Substitutions in an antibody Fv against a cystatin-B-like protein

The surface covered by this Fv ran from a helix, across the neighbouring strands, to the loops and N-terminus of the cystatin-B-like protein of the anchovy Engraulis encrasicolus. All structures were modelled, and the effects on binding are estimates that no experiment has tested.

Target sequence: MAGGLGNVQDVTADIEAFCKEVKSTVEKHANKAYDVYTPKAFREQVVAGSNYFVKVHVGGEEYIHLRLFQDLPCNGGKREVHSLATNKTAADEILYF

Starting Fv: VH: EVQLVESGGGLVQPGGSLRLSCAASGFDIYYSEIHWVRQAPGKGLEWVGWILSRVDDTDYADSVKGRFTISADTSKNTAYLQMNSLRAEDTAVYYCARGPLSLDYWGQGTLVTVSS VL: DIQMTQSPSSLSASVGDRVTITCRASQDIFITLAWYQQKPGKAPKLLIYSASTLESGVPSRFSGSGSGTDFTLTISSLQPEDFATYYCQQYKSSRYTFGQGTKVEIK

Structure prediction before any mutation:
Amino acid sequence: MAGGLGNVQDVTADIEAFCKEVKSTVEKHANKAYDVYTPKAFREQVVAGSNYFVKVHVGGEEYIHLRLFQDLPCNGGKREVHSLATNKTAADEILYF
Amino acid sequence: EVQLVESGGGLVQPGGSLRLSCAASGFDIYYSEIHWVRQAPGKGLEWVGWILSRVDDTDYADSVKGRFTISADTSKNTAYLQMNSLRAEDTAVYYCARGPLSLDYWGQGTLVTVSS
Amino acid sequence: DIQMTQSPSSLSASVGDRVTITCRASQDIFITLAWYQQKPGKAPKLLIYSASTLESGVPSRFSGSGSGTDFTLTISSLQPEDFATYYCQQYKSSRYTFGQGTKVEIK
């Protein structure tokens, strides 16, 4: 495993934009429309670029976690959603998945 | 233009050692994953291991762990596969390929034959 | 490690046929799946990544679908140059694994 997960951070405009970009892919996989879809916090892992592990509020007491990959600009800067964990709560810690 | 070129393959006796090179051009291996993948004659693809120099990390398939070591010299833009305690089942064409994600560029491969 | 199982192991088809190859993962890999084409004596060539995204330069007759554990590669109208062996590969884990391959032969 490359670098460990960093500290919990507040979402940034860039993380919000990334989450929005991948929303349709997430919904297709979950077979669910998310009328509420609000990123709340994330942790970063340094790899070839970065992995972002993002806690997202999806309504009521329900959360999901996303793993997002961001490649470095020098490698073309590709963005890709790599993992989805559903049935999370506000209290669930952001962990590697 | 992205290119990977393997070299160093050949015939070696069981128990022997061999070092393969993977010379990269068109990108900086410091920022990329370099993977080794092998293919025994008439068989499928088998992942061997990888290196990511940026965070100084490697990992290996269980079949080669403890016998093979992946390293890189970023000043030469070259990755290496050091193979020790070679066995007949290590006979294969060895490819290096670029990650992360999928493997978008592959070298031509270099043949390693382990035979008495 | 995540095991990848392809089916069929081989198939024969005619030029113009629709060809379908499946790949199953032993655990949920979301969309972190790639497909490769390999011709005899050559290195594998990336066709599809993210389960359904075509790599640049790959003909549109190739398509990929699926998420989670079940994935499909489709060639909508088989051409003579598509005679090859096809592999799926997961990259959910940094410890990559490949399917065993599917050889496509032209009748």
């Amino acid at each position: 495993m490359a670098g460990g997960l960093g500290n919990v951070q507040d979402v940034t405009a860039d993380i919000e934009a990334f989450c929005k970009e991948v929303k349709s892919t997430v919904e297709k996989h979950a077979n669910k429309a998310y009328d509420v879809y609000t990123p709340k916090a994330f942790r970063e892992q340094v790899v070839a670029g970065s992995n972002y592990f993002v806690k997202v509020h999806v309504g009521g007491e329900e959360y999901i976690h996303l793993r997002l990959f961001q490649d470095l600009p020098c490698n073309g800067g590709k963005r890709e959603v790599h993992s989805l964990a559903t049935n999370k709560t506000a209290a669930d810690e952001i962990l590697y998945f | 233009e992205v290119q990977l070129v393997e070299s160093g393959g050949g015939l070696v006796q069981p128990g022997g050692s061999l070092r393969l090179s993977c010379a990269a051009s068109g990108f900086d291996i410091y920022y990329s994953e370099i993977h080794w993948v092998r293919q025994a004659p008439g068989k499928g693809l088998e992942w061997v291991g990888w290196i990511l120099s940026r965070v100084d990390d490697t990992d290996y398939a269980d079949s080669v762990k403890g016998r093979f070591t992946i390293s890189a010299d970023t000043s030469k833009n070259t990755a290496y596969l050091q193979m020790n305690s070679l066995r007949a089942e290590d006979t294969a064409v060895y490819y290096c390929a670029r990650g992360p994600l999928s493997l978008d560029y592959w070298g031509q491969g270099t043949l390693v034959t382990v035979s008495s | 490690d995540i095991q990848m199982t392809q089916s069929p192991s081989s198939l024969s088809a005619s030029v113009g046929d629709r060809v379908t190859i499946t790949c199953r993962a032993s655990q949920d890999i979301f969309i972190t799946l790639a497909w490769y084409q390999q011709k005899p004596g050559k290195a594998p060539k990336l066709l599809i990544y993210s389960a359904s995204t075509l790599e640049s330069g790959v003909p549109s007759r190739f398509s990929g679908s699926g998420s989670g554990t079940d994935f499909t590669l489709t060639i909508s109208s088989l051409q003579p140059e598509d005679f090859a062996t096809y592999y799926c590969q997961q990259y959910k884990s940094s410890r990559y694994t490949f399917g065993q391959g599917t050889k496509v032969e032209i009748k």

Residues are numbered sequentially along each chain, without an antibody scheme, and binder residues are marked VH or VL. At the start, VH lay mainly over the target's N-terminus and its loops around Ala48 and Leu72. VL covered the target strand from Glu80 to Leu84 and the helix at His29.

1. The first trial made VH S32F in CDR-H1, where the serine grazed target Asn75. Predicted binding was weaker than for the starting design, which remained the running best. The phenylalanine lay against target Cys74 and Asn75, but VH Tyr31 lost its contacts with both. The ring may have displaced its neighbour, at a cost that new hydrogen bonds elsewhere did not repay.

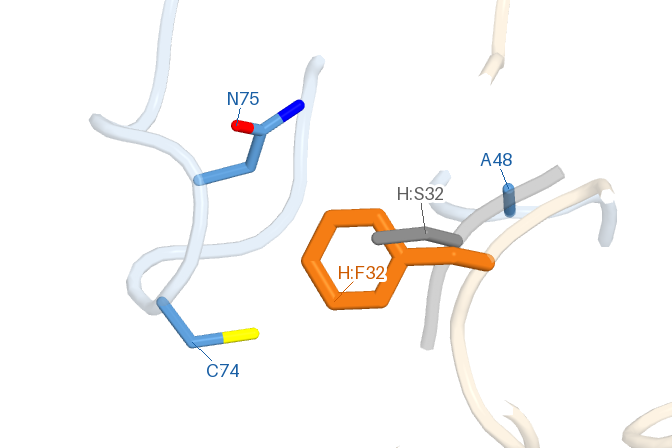
VH S32F near target Ala48, Cys74 and Asn75, with the old side chain in gray, the new one in orange and target residues in blue. These views use one predicted model apiece and draw its polar contacts as dashes; a bond that most other predictions lack is treated as absent in the text.

2. VH L101G removed a CDR-H3 side chain that rested on target Phe69, Glu80 and His82. Predicted affinity was essentially unchanged, and the substitution was not kept. Glycine made no lasting contact, while VL Tyr91 lost its hydrogen bond to target Glu80 and settled against His82. The leucine's packing was apparently dispensable or compensated.

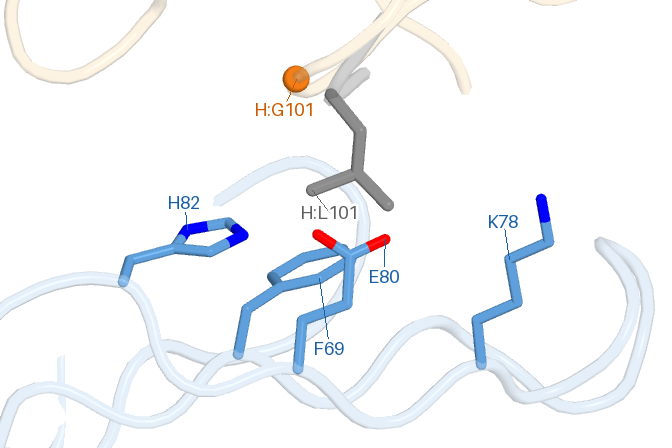
VH L101G with target Phe69, Lys78, Glu80 and His82.

3. In CDR-L2, VL S50P replaced a serine hydrogen-bonded to target Glu80. The predicted effect was neutral, so serine stayed. Proline packed against Glu80, and VL Tyr91 gained contact with target His82, which perhaps offset the missing hydroxyl.

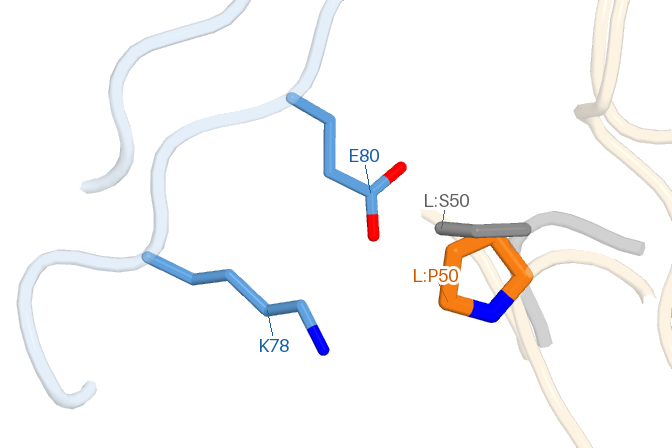
VL S50P beside target Lys78 and Glu80.

4. VH V55A shortened a CDR-H2 residue that touched target Ala2 and Val46. This was predicted to weaken binding and was dropped. Alanine had no steady hold on the target, and VH Arg54 lost its hydrogen bond to the backbone of target Gly49. A methyl group was probably too small to support this part of the loop.

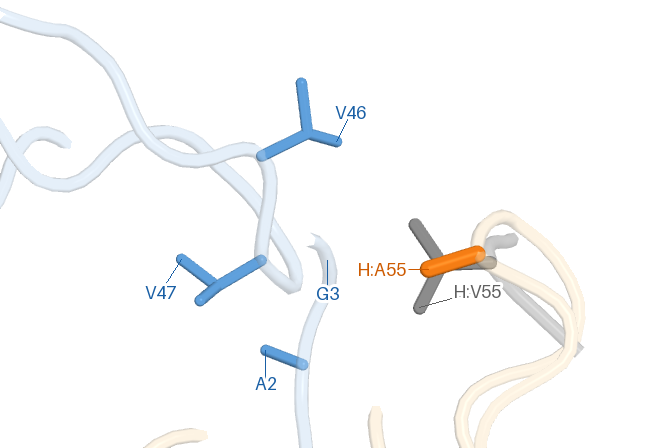
VH V55A with target Ala2, Gly3, Val46 and Val47.

5. VH S32R changed the serine at the fringe of target Asn75. Predicted binding stayed level with the running best, and arginine was not adopted. It lay against Asn75, while VH Arg54 and VH Asp57 lost hydrogen bonds to target Ala48 and Ala2, respectively. VH Tyr31 kept its contacts, suggesting that a flexible chain fitted here more easily than a rigid ring.

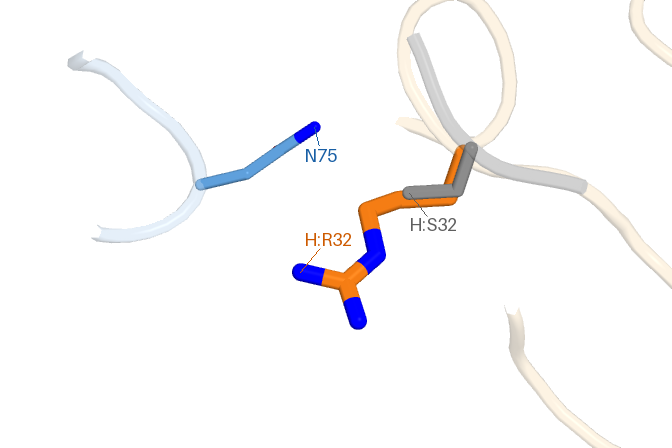
VH S32R next to target Asn75.

6. VL T32V exchanged a hydroxyl for a methyl on a CDR-L1 residue resting against target His82. Predicted affinity hardly moved, and threonine was retained. Valine kept the contact, though the VL Lys92 backbone lost its hydrogen bond to target Arg67. Shape seemed to matter more here than polarity.

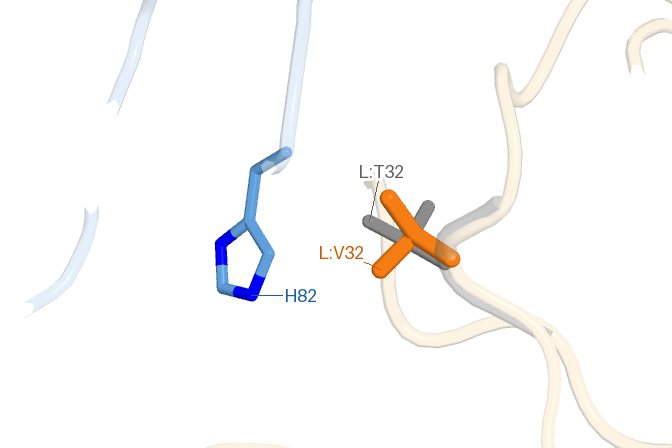
VL T32V next to target His82.

7. Also in CDR-L1, VL D28T replaced an aspartate that only brushed target His29. The predicted effect was strongly negative, and the running best stood. Threonine made no stable contact. VL Ser67 lost its hydrogen bond to His29, VL Phe30 left target Thr25, and VH Val55 left target Ala2. The aspartate may have helped position the loop against the helix, since its slight direct contact hardly explains the result.

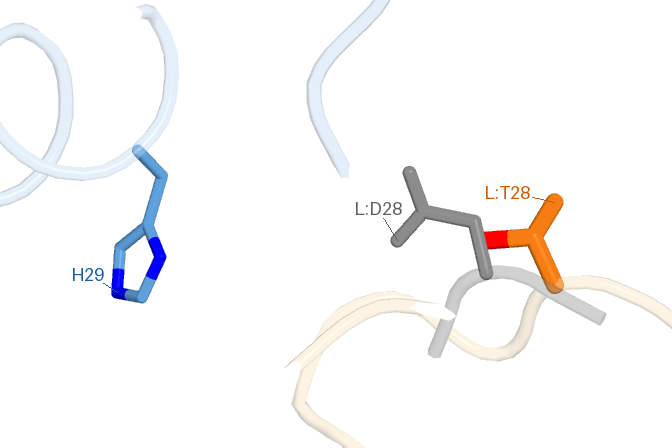
VL D28T near target His29.

8. VH V55I enlarged the valine lying against target Ala2 and Val46. The variant was comparable by the score and was not carried forward. Isoleucine touched only Ala2, against which VH Asp57 no longer packed. Taken with the alanine result, this suggested that branched hydrophobic bulk mattered more than the particular contact with Val46.

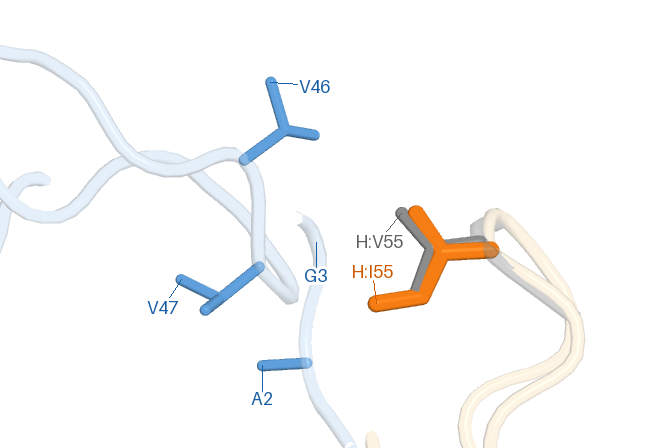
VH V55I with target Ala2, Gly3, Val46 and Val47.

9. VH R54E reversed a charge in CDR-H2. The arginine had lain against target Val46 and Leu72 and hydrogen-bonded to the backbone of Val47, Ala48 and Gly49. Predicted binding was about the same, and arginine stayed. Glutamate bonded only to Ala48, and VH Tyr31 and VH Val55 lost packing, but VL Lys92 gained hydrogen bonds to target His82 and Ser83. Gains on the strand may have balanced losses at the loops.

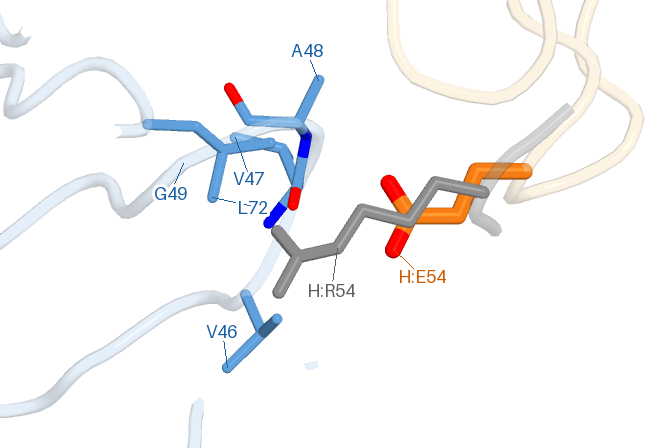
VH R54E with target Val46, Val47, Ala48, Gly49 and Leu72.

10. VH L101E put a carboxylate where leucine had met target Phe69, Glu80 and His82. Predicted affinity decreased, and the substitution was discarded. Glutamate still touched Phe69 and His82 and even hydrogen-bonded to the histidine, but it sat close to Glu80. Because glycine had been tolerated, charge repulsion was a likelier cause than loss of the leucine.

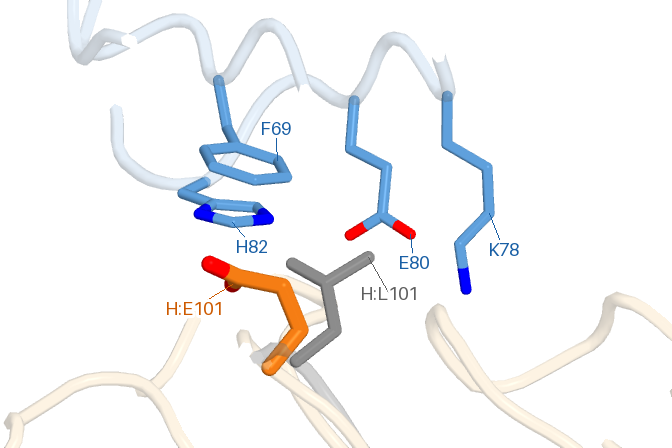
VH L101E with target Phe69, Lys78, Glu80 and His82.

11. VL F30L altered the CDR-L1 ring that bridged target Thr25 and His29 on the helix and Val81 through Leu84 on the strand. Predicted binding was far weaker, so phenylalanine remained. The variant could not be placed reliably on the target, leaving its contacts unknown. Leucine presumably lacked the broad, flat face needed to span helix and strand.

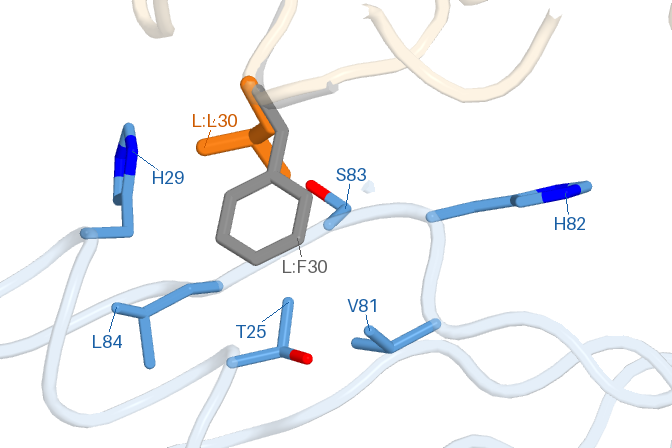
VL F30L, overlaid on the earlier design's pose, with target Thr25, His29 and Val81 through Leu84.

12. In CDR-H1, VH Y31P replaced a tyrosine that lay on target Leu72 and Cys74 and made a backbone hydrogen bond to Asn75. The variant was far inferior by the score and was set aside. Proline kept only Leu72. Despite some new packing elsewhere, VH Arg54 lost its bonds to target Ala48 and Gly49, and VH Val55 left target Val46. Proline restricts the backbone and has neither an amide hydrogen nor an aromatic ring, and any of these differences could have contributed.

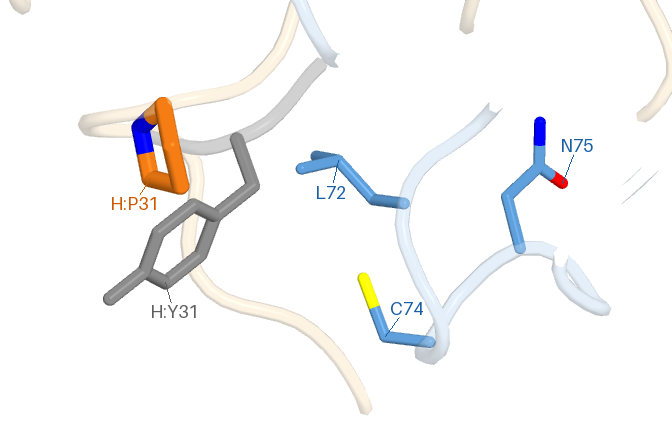
VH Y31P with target Leu72, Cys74 and Asn75.

13. VH L52I moved the branch point of a CDR-H2 side chain touching target Val47 and Ala48. There was no appreciable predicted effect, and leucine was kept. Isoleucine made the same contacts, so this small nonpolar patch seemed to accept either shape.

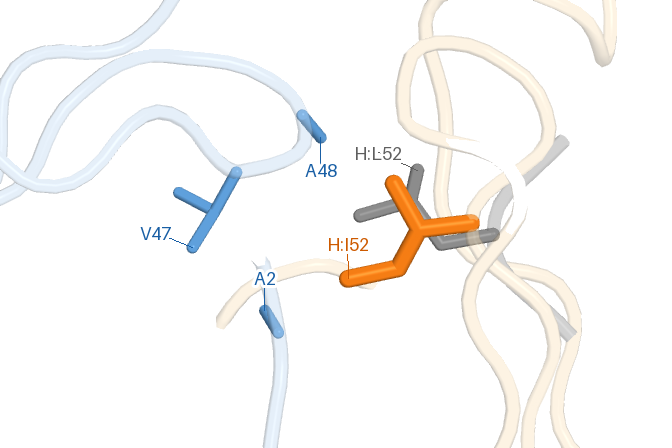
VH L52I with target Ala2, Val47 and Ala48.

14. VL F30D put a short acid in place of the ring between the target's helix and strand. Predicted affinity decreased sharply, leaving the running best unchanged. No dependable binding geometry emerged. As with leucine, loss of the aromatic surface was the likely cause, perhaps compounded by the cost of burying a charge.

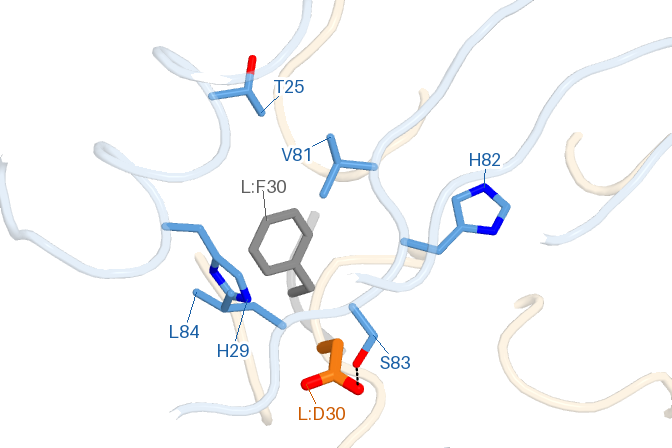
VL F30D, overlaid on the earlier design's pose, with target Thr25, His29 and Val81 through Leu84.

15. VH F27H changed a CDR-H1 residue with no persistent target contact. The predicted effect was positive, and this variant became the running best. Histidine did not engage the target either, though VL Lys92 gained a hydrogen bond to target Ser83. That bond had also appeared in inferior variants, so the contacts did not explain the gain.

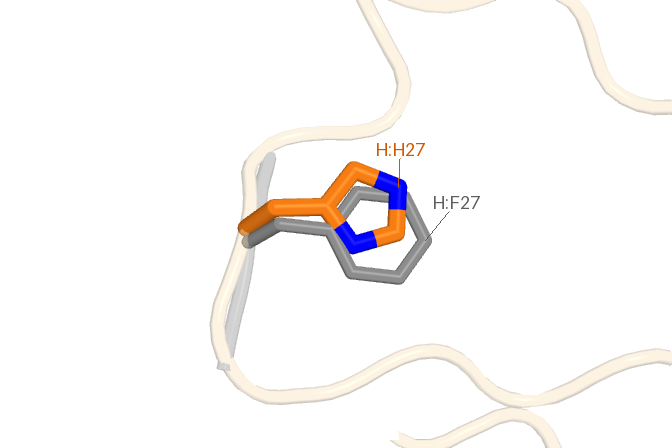
VH F27H, with no target residue close enough to draw.

16. On the design carrying VH His27, VH D56G replaced a CDR-H2 aspartate that had no steady contact with the target. It was predicted to strengthen binding and was kept. Glycine likewise stayed clear, and VH Tyr31 lost its packing against target Cys74. Added backbone freedom or removal of the charge may have helped, but the contacts gave no clear reason.

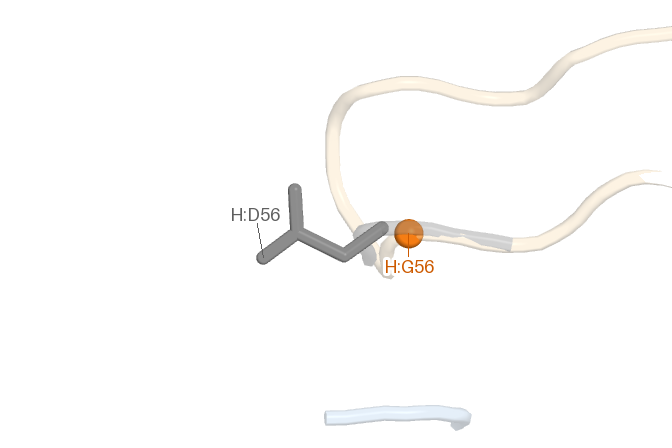
VH D56G, with no target residue near enough to be shown.

The best design overall combined VH F27H and VH D56G. Its predicted binding was stronger than that of the starting Fv, and its interface was modelled with moderate confidence.

Final Fv: VH: EVQLVESGGGLVQPGGSLRLSCAASGHDIYYSEIHWVRQAPGKGLEWVGWILSRVGDTDYADSVKGRFTISADTSKNTAYLQMNSLRAEDTAVYYCARGPLSLDYWGQGTLVTVSS VL: DIQMTQSPSSLSASVGDRVTITCRASQDIFITLAWYQQKPGKAPKLLIYSASTLESGVPSRFSGSGSGTDFTLTISSLQPEDFATYYCQQYKSSRYTFGQGTKVEIK

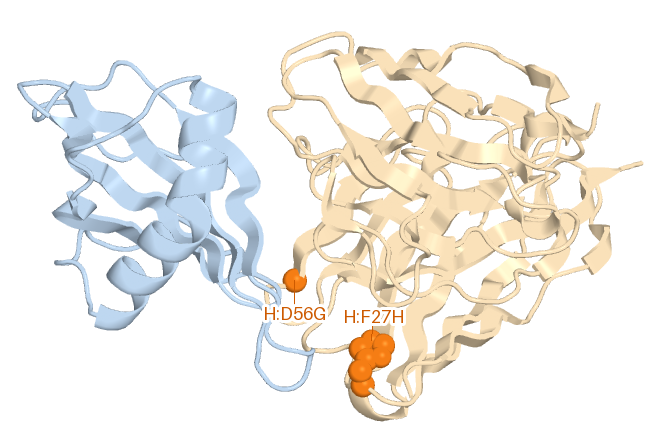
The whole final complex, with the target in pale blue, the binder in pale orange and the substitutions VH F27H and VH D56G as orange spheres.

For this target, the predictions favored an aromatic ring at VL 30 between helix and strand, aspartate nearby at VL 28, and tyrosine at VH 31 against the target's Leu72 loop. Branched hydrophobic residues suited VH 52 and VH 55, near target Val46 to Ala48. In the final model, VH Arg54 bonded to the target backbone from Val47 to Gly49, VL Ser50 and VL Tyr91 to target Glu80, and VL Lys92 to target His82 and Ser83, although the arginine and VL Ser50 each tolerated a replacement. The predicted gains came from histidine at VH 27 and glycine at VH 56, both outside direct contact. The models disfavored leucine or aspartate at VL 30, threonine at VL 28, proline at VH 31, phenylalanine at VH 32, alanine at VH 55, and an acid at VH 101 beside target Glu80.